Engineer: The target is a DUF930 domain-containing protein from Hyphomicrobiales.

Target sequence: MIALSLLAPSLVPRSFADDARTRASLQRLDLQMRLEQVCDLEAMERIGHETSLYRPDRAKSDVISHPKHLGDILSASGAAFRSGGRWYALSFICKASADHLKVLTFDYRIGDVIPEAKWTDYGLWR

Starting binder: MKKKLSSDDVLYPMLSGLNFPGDPDSLKTPEGIVYYVEETDTYLLVKWRDSDGREHEKKYKLAPKQ

Predicted structure:
């Protein structure tokens, strides 16, 4: 009996946060830092998947302003992501599981490109 | 002498942006070149130099050991 390889797509990890190596790294972090990192990963995956314009290779929740931690929810109104050598303003609300290893909900809004003149003040780089 | 780096020591804080530390032998990451790693019971400190030569550092708070 030949099982169709159609089962293989269901075996592929859905995101970086689902990868075993990623989970091991996240588990080394305290819960607050873990929430920030798992949400940043989700931001990149969602933006890259849901837009044709952006290919994020970095996201940071703590750029223009500090994110707010509300239990398992990270509210980041001053985040940013890098795509194509430019940084873009980003706001998101991210809810994770209690162990902060999996994102349950993620809502975001992409803002304007961040002028290169501001990168040093925001801790950004090319 | 710099500490010898492993993929586990720099792996995920550097990957929070997308980077698997895919080649630990190079010390090179999409963020730049990691040149210092310090791990204690409470934090992992990573220092790297970006492609413009600017130095950066980040301290990642670690979960308490069991």

Analyst: All structures and binding changes here are computed predictions, not experimental observations.

Engineer: The first mutant is F20M, at a binder loop position with no steady target contact. Is predicted binding lower or higher?

Analyst: Essentially the same. Methionine finds no lasting partner either.

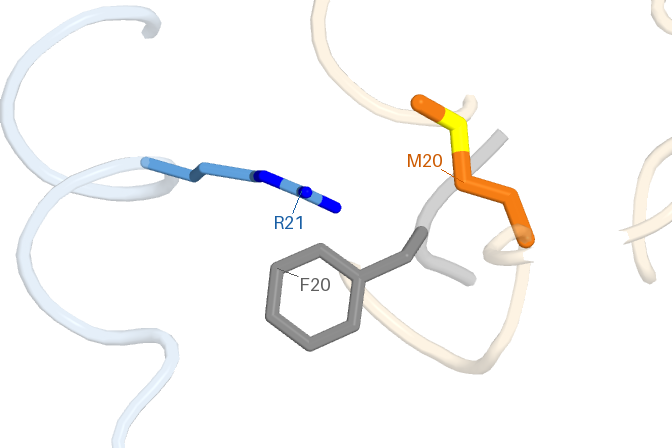
F20M near target R21, with the old side chain gray, the new one orange and target residues blue. Dashes in these pictures mark polar contacts in a single prediction; the text goes by what most predictions agree on, which may be fewer bonds.

Engineer: Next come S7Y, L11I and L15I. Binder L11 rests on target S25, while S7 grazes target R21 and L15 grazes target L41, M44 and R58. Better or worse?

Analyst: Predicted binding stays comparable. The pose shifts, I11 meets target L29, and the other two remain marginal. Hydrogen bonds form to target T120 and R126 but one to R58 goes, perhaps an even trade.

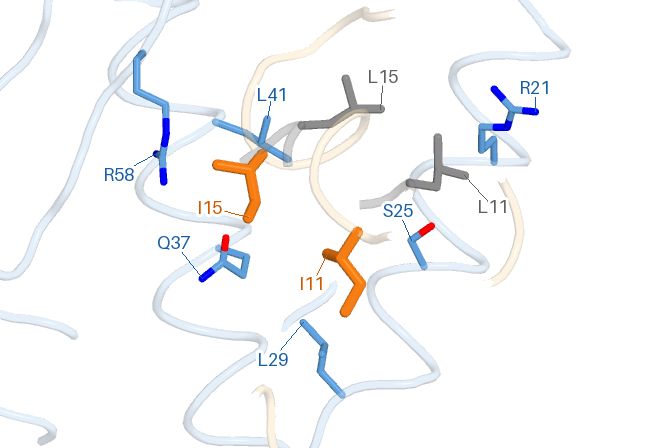
L15I and L11I with target S25, L29, Q37 and L41.

Engineer: Binder loop residue L62 lies against target R28. Is L62H an improvement?

Analyst: No, a large predicted regression, with no reliable pose. Leucine probably covers the arginine's hydrocarbon stem better than a polar ring can.

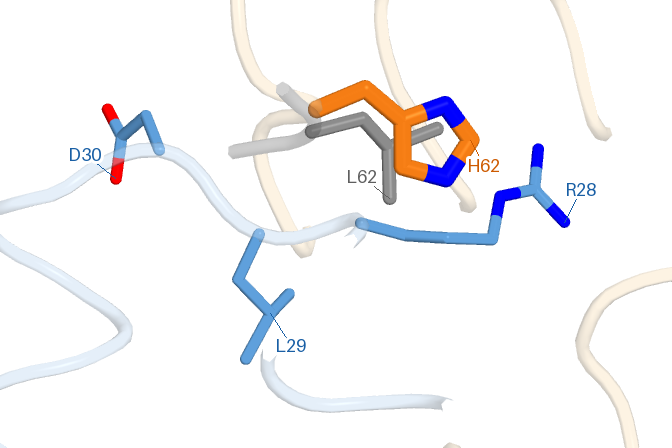
L62H with target R28, L29 and D30.

Engineer: Evaluate L62V, at that same contact with target R28.

Analyst: A worse binder in the model, though less drastically, and again the pose is uncertain. Valine is hydrophobic but shorter, so reach and shape seem to matter too.

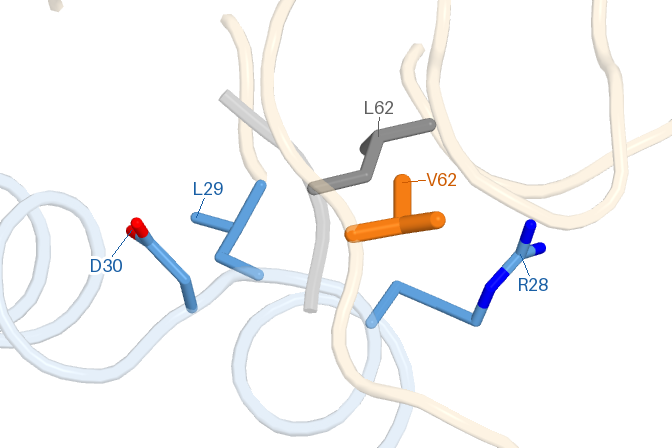
L62V with target R28, L29 and D30.

Engineer: Binder D9, P13 and R54 only brush target R28, R58 and T120, respectively. Do D9Y, P13H and R54T lower or raise binding?

Analyst: Neither, by prediction. In a shifted pose, Y9 leans on target R21, while H13 and T54 hold nothing. Binder D8 gains a salt bridge to target R28 and binder K58 reaches target M33, without net benefit.

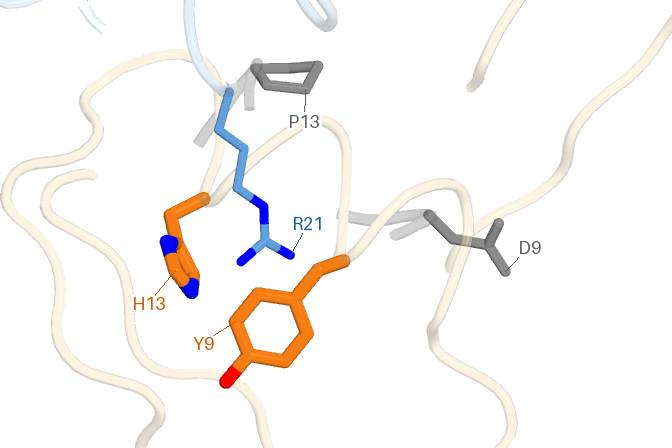
D9Y and P13H near target R21, with the old binder overlaid on the new pose.

Engineer: Now P13K, E31M and L62Q. Binder P13 skims target R58, E31 salt-bridges it and hydrogen-bonds to target W125, and L62 covers target R28. Better or worse?

Analyst: Much worse, the model says, with no dependable pose. Losing the acid and the leucine could both hurt, but their effects cannot be separated.

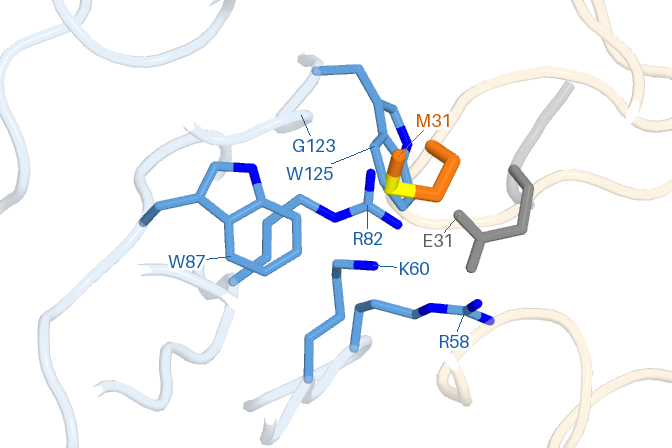
E31M overlaid on the earlier pose, with target R58, K60 and W125.

Engineer: D50, in the binder's third strand, sits against target W125. Does D50Y improve matters?

Analyst: No, predicted binding is neither better nor worse. Tyrosine keeps that contact, while binder E31 loses its packing on target R58 and its hydrogen bond to W125, possibly cancelling any gain.

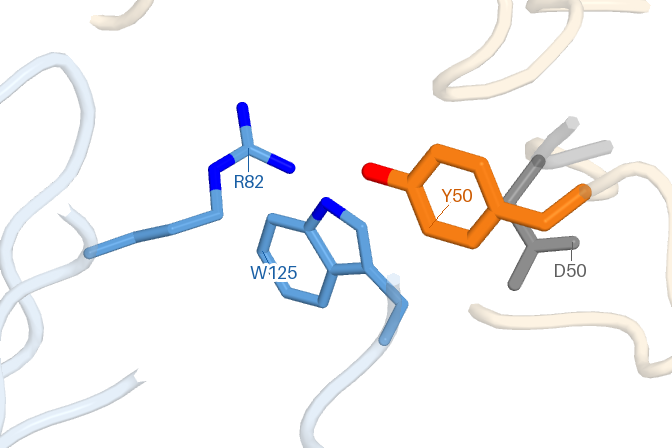
D50Y with target R82 and W125.

Engineer: Evaluate F20W, back where the binder's phenylalanine has no steady partner.

Analyst: Computed to be equivalent. The larger ring also stays unengaged, so this position seems to contribute little.

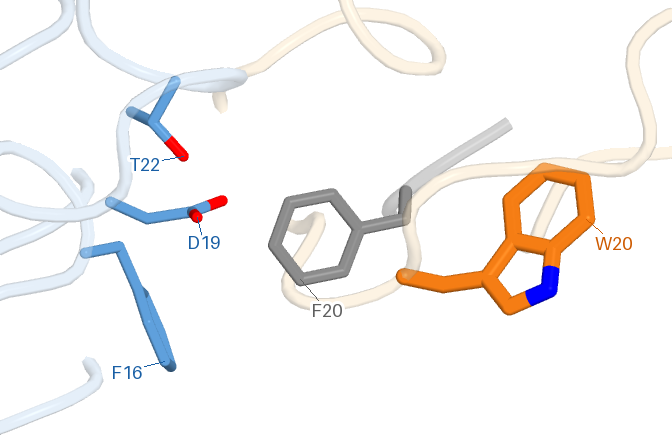
F20W with target F16, D19 and T22.

Engineer: Consider L15N, L18Y and K61R. Binder L15 contacts the target only faintly, L18 not steadily, and K61 packs and pairs backbones with target D30. Lower or higher?

Analyst: About the same in the prediction. R61 adds a salt bridge to target D30, while N15 and Y18 hold nothing. The pose shifts and binder M14 loses its backbone bond to target R58, perhaps offsetting the bridge.

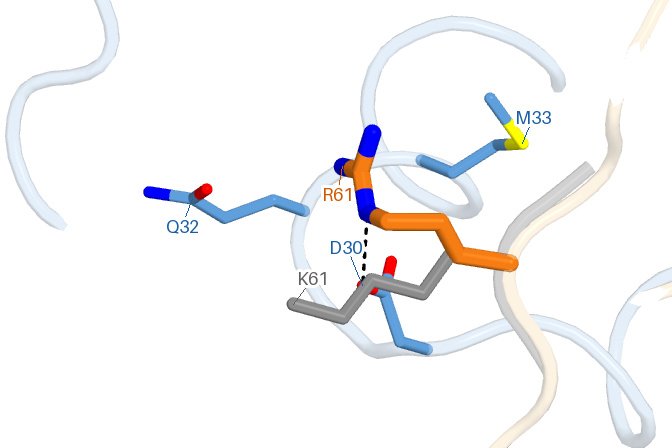
K61R with target D30, Q32 and M33.

Engineer: What about S7E, M14Q and Y60V? Binder S7 grazes target R21, M14's backbone bonds to target R58, and Y60 lies on target L29 and M33.

Analyst: A worse binder is predicted, with no trustworthy pose. Shrinking the tyrosine may uncover that hydrophobic patch, though no edit is isolated.

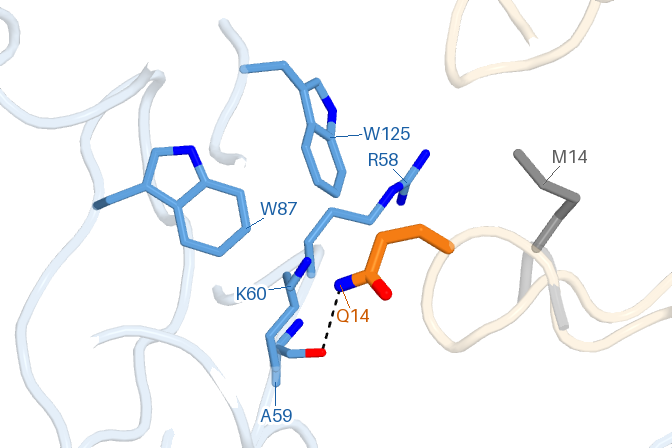
M14Q with target R58, K60 and W125.

Engineer: Binder D9 brushes target R28, E39 salt-bridges it, and S16 contacts target Q37 and hydrogen-bonds to R58. Are D9E, S16M and E39R an improvement?

Analyst: No, predicted binding falls sharply and the pose is unresolved. E39R puts a positive charge by target R28 and S16M removes a hydroxyl. Either might be responsible.

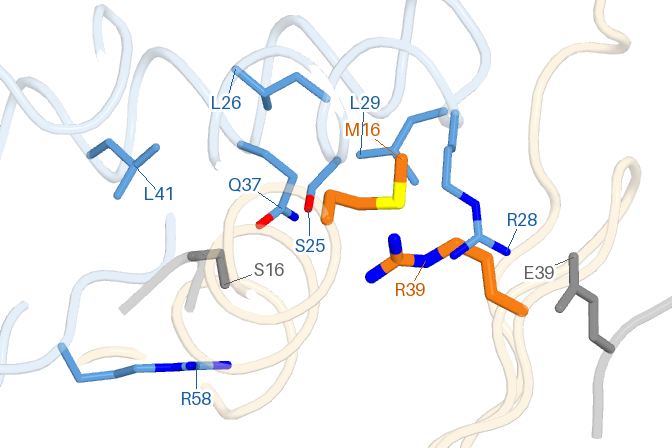
S16M and E39R overlaid on the earlier pose, with target R28, Q37 and R58.

Engineer: Evaluate G17P, at a binder loop glycine with no steady contact.

Analyst: A better binder by prediction, and now the best design so far. Proline makes no steady contact either, but the pose shifts. Binder E31 gains a salt bridge to target K60, and binder S51 and D52 bond to target R126's backbone, while some contacts with target W125 go. Proline may stiffen the loop in a useful shape.

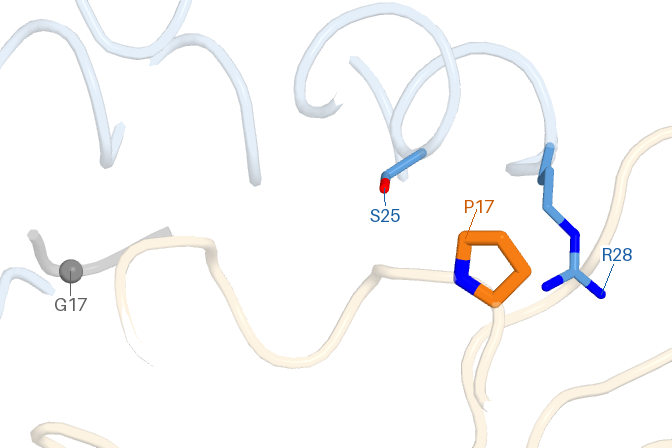
G17P with target S25 and R28, the old binder overlaid on the new pose.

Engineer: On that design, take L18H, W48F and K61P. Binder L18 and W48 lack steady contacts, and K61 pairs with target D30. Lower or higher?

Analyst: Predicted binding is higher, so all three carry forward. F48 reaches target W125, and P61 keeps the backbone bond while adding packing on target M33. H18 stays unengaged. Binder H56 returns to W125, though hydrogen bonds from binder D52 and R54 go. Better nonpolar packing is a plausible cause, but the credit belongs to the set.

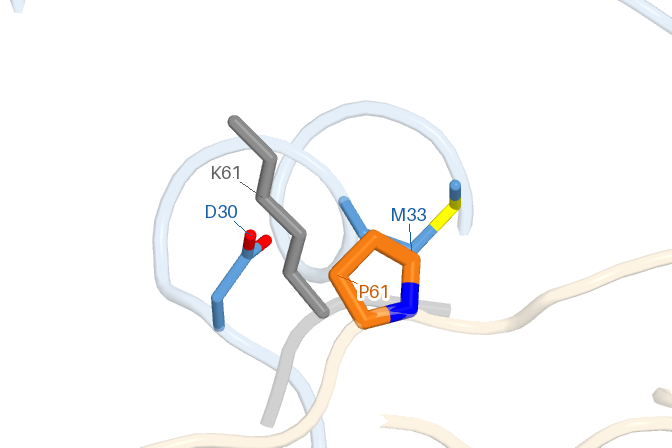
K61P with target D30 and M33.

Engineer: Next are L15M, F48L and L62E. Binder L15 now contacts target Q37 and R58, F48 meets target W125, and L62 covers target R28. Better or worse?

Analyst: Far worse in the model, with no credible pose. Glutamate might seem suited to arginine, but every mutant replacing L62 has fared badly. Losing the ring at 48 may contribute too.

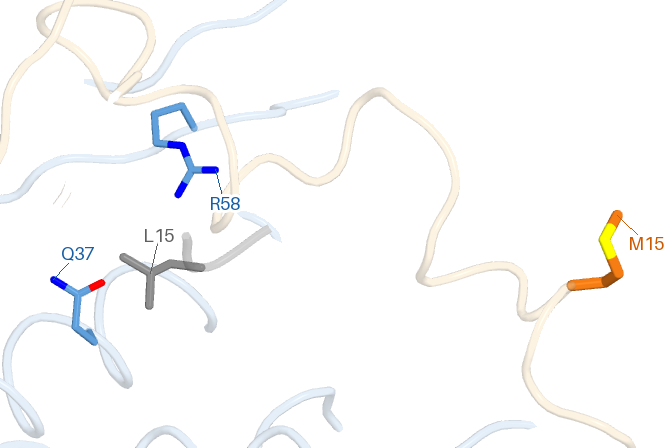
L15M overlaid on the earlier pose, with target Q37 and R58.

Engineer: Are D8Y, F20T and A63V an improvement? Binder D8 skims target R21, F20 has no steady partner, and A63 pairs backbones with target R28.

Analyst: No, a large predicted regression, in a different pose. Y8 lands on target K60, T20 holds nothing, and V63 packs along target R28, L29 and D30. These added contacts don't explain the loss.

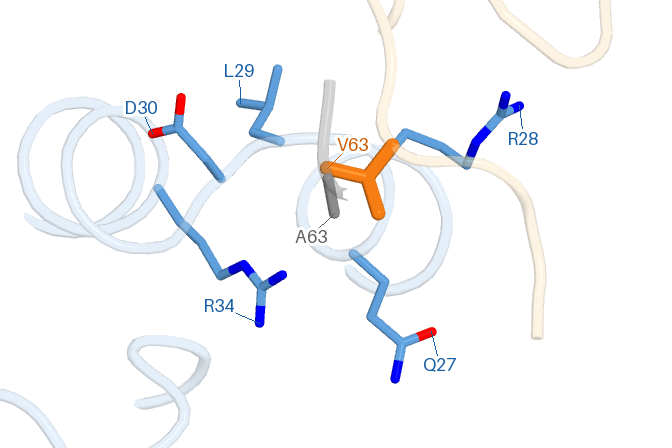
A63V with target R28, L29 and D30.

Engineer: Evaluate E31R. This binder loop glutamate salt-bridges target R58 and K60, and has a backbone bond to target W125.

Analyst: Predicted to be worse. The backbone bond survives, but both bridges vanish, R31 sits near target R58, and binder H56 leaves W125. Charge repulsion is a likely cause.

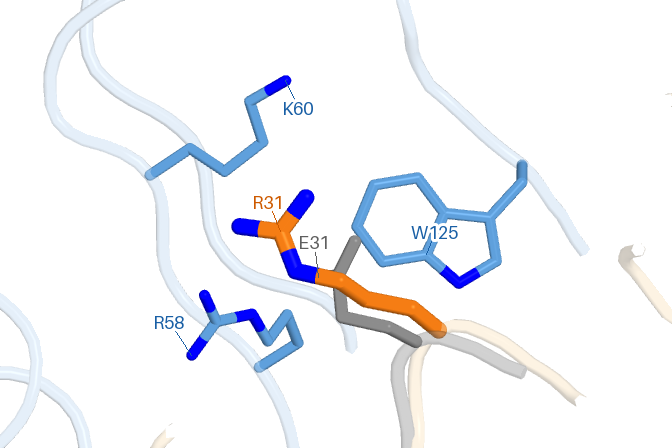
E31R with target R58, K60 and W125.

Engineer: Binder L11 rests on target S25 and L29. Is binding lower or higher after L11A?

Analyst: Much lower, by prediction. Alanine loses those contacts, the pose shifts, and binder L15 leaves target Q37. Since isoleucine was tolerated in an earlier combination, hydrophobic bulk here probably anchors the loop.

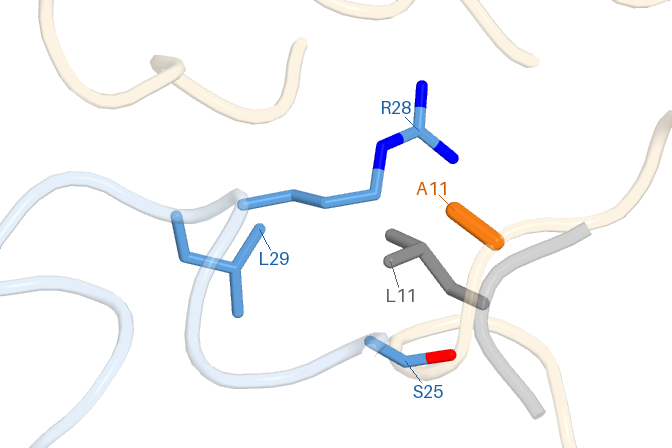
L11A with target S25, R28 and L29.

Engineer: Now P13A, L15I and P61K. Binder P13 grazes target R21, L15 contacts target Q37 and R58, and P61 sits on target D30 and M33. Better or worse?

Analyst: Comparable in the model, so none is kept. A13 holds nothing, I15 adds target L26 and L41 but loses the R58 bond, and K61 gives up target M33. Binder D8 gains a salt bridge to target R28. The changes may balance.

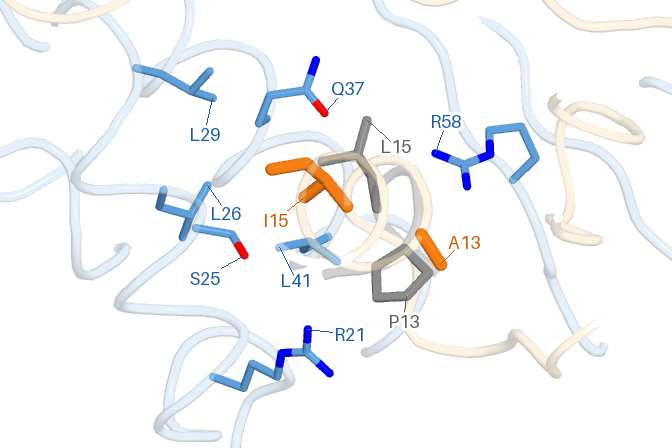
L15I and P13A with target R21, L26, Q37 and L41.

Engineer: Does P13A alone, replacing that proline beside target R21, improve binding?

Analyst: Yes, a predicted improvement, and it is kept. Alanine has no steady contact, but binder D8 again salt-bridges target R28, also packing against it. Removing proline may let the loop bring that acid into place. The previous mutant's other two edits apparently masked the benefit.

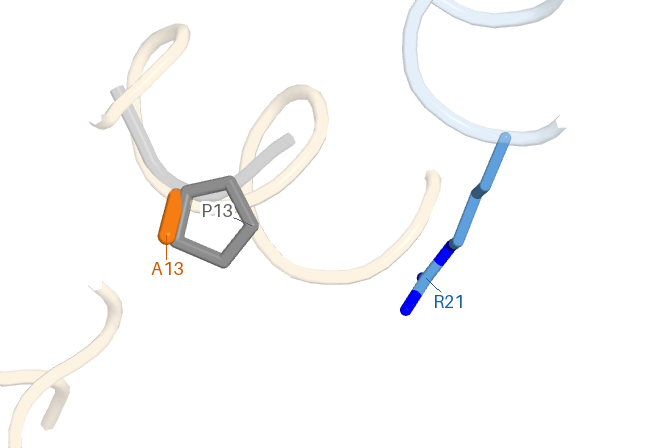
P13A near target R21.

Engineer: Which design is best overall?

Analyst: This one, with P13A, G17P, L18H, W48F and K61P. It is predicted to bind far better than the start, with a confidently modelled interface.

Final binder: MKKKLSSDDVLYAMLSPHNFPGDPDSLKTPEGIVYYVEETDTYLLVKFRDSDGREHEKKYPLAPKQ

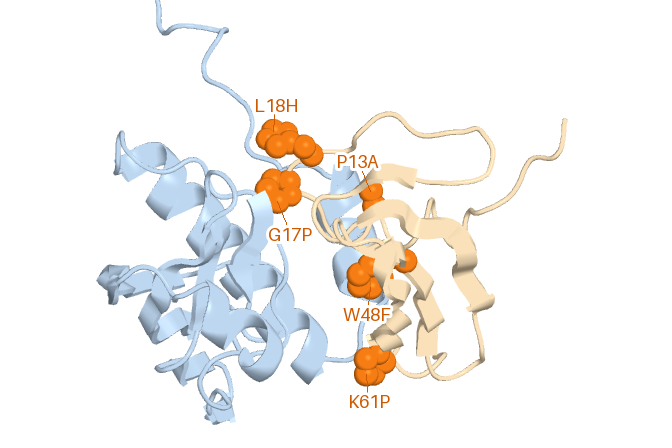
The final complex, with the target pale blue, the binder pale orange and the changed side chains as orange spheres.

Engineer: What does this target want from a binder?

Analyst: The predictions favor acids facing its basic residues: binder E31 at target R58 and K60, binder D8 and E39 at target R28, and binder D9 at target R21.

They also favor well-fitted nonpolar packing: leucine at binder 62 against target R28, a bulky hydrophobe at binder 11 on target S25 and L29, and binder Y60 and P61 over target M33. Binder F48 and H56 place rings against target W125, though evidence for 48, 60 and 61 comes only from combined edits. Backbone bonds from binder 61 and 63 to target D30 and R28 complete that edge.

Loop shape appears to matter too, with proline preferred at binder 17 and alanine at 13, while position 20 seems indifferent. The predictions argue against replacing binder L62, shrinking L11, or pointing positive charges at the target's arginines, and extra contacts alone do not ensure better modelled binding.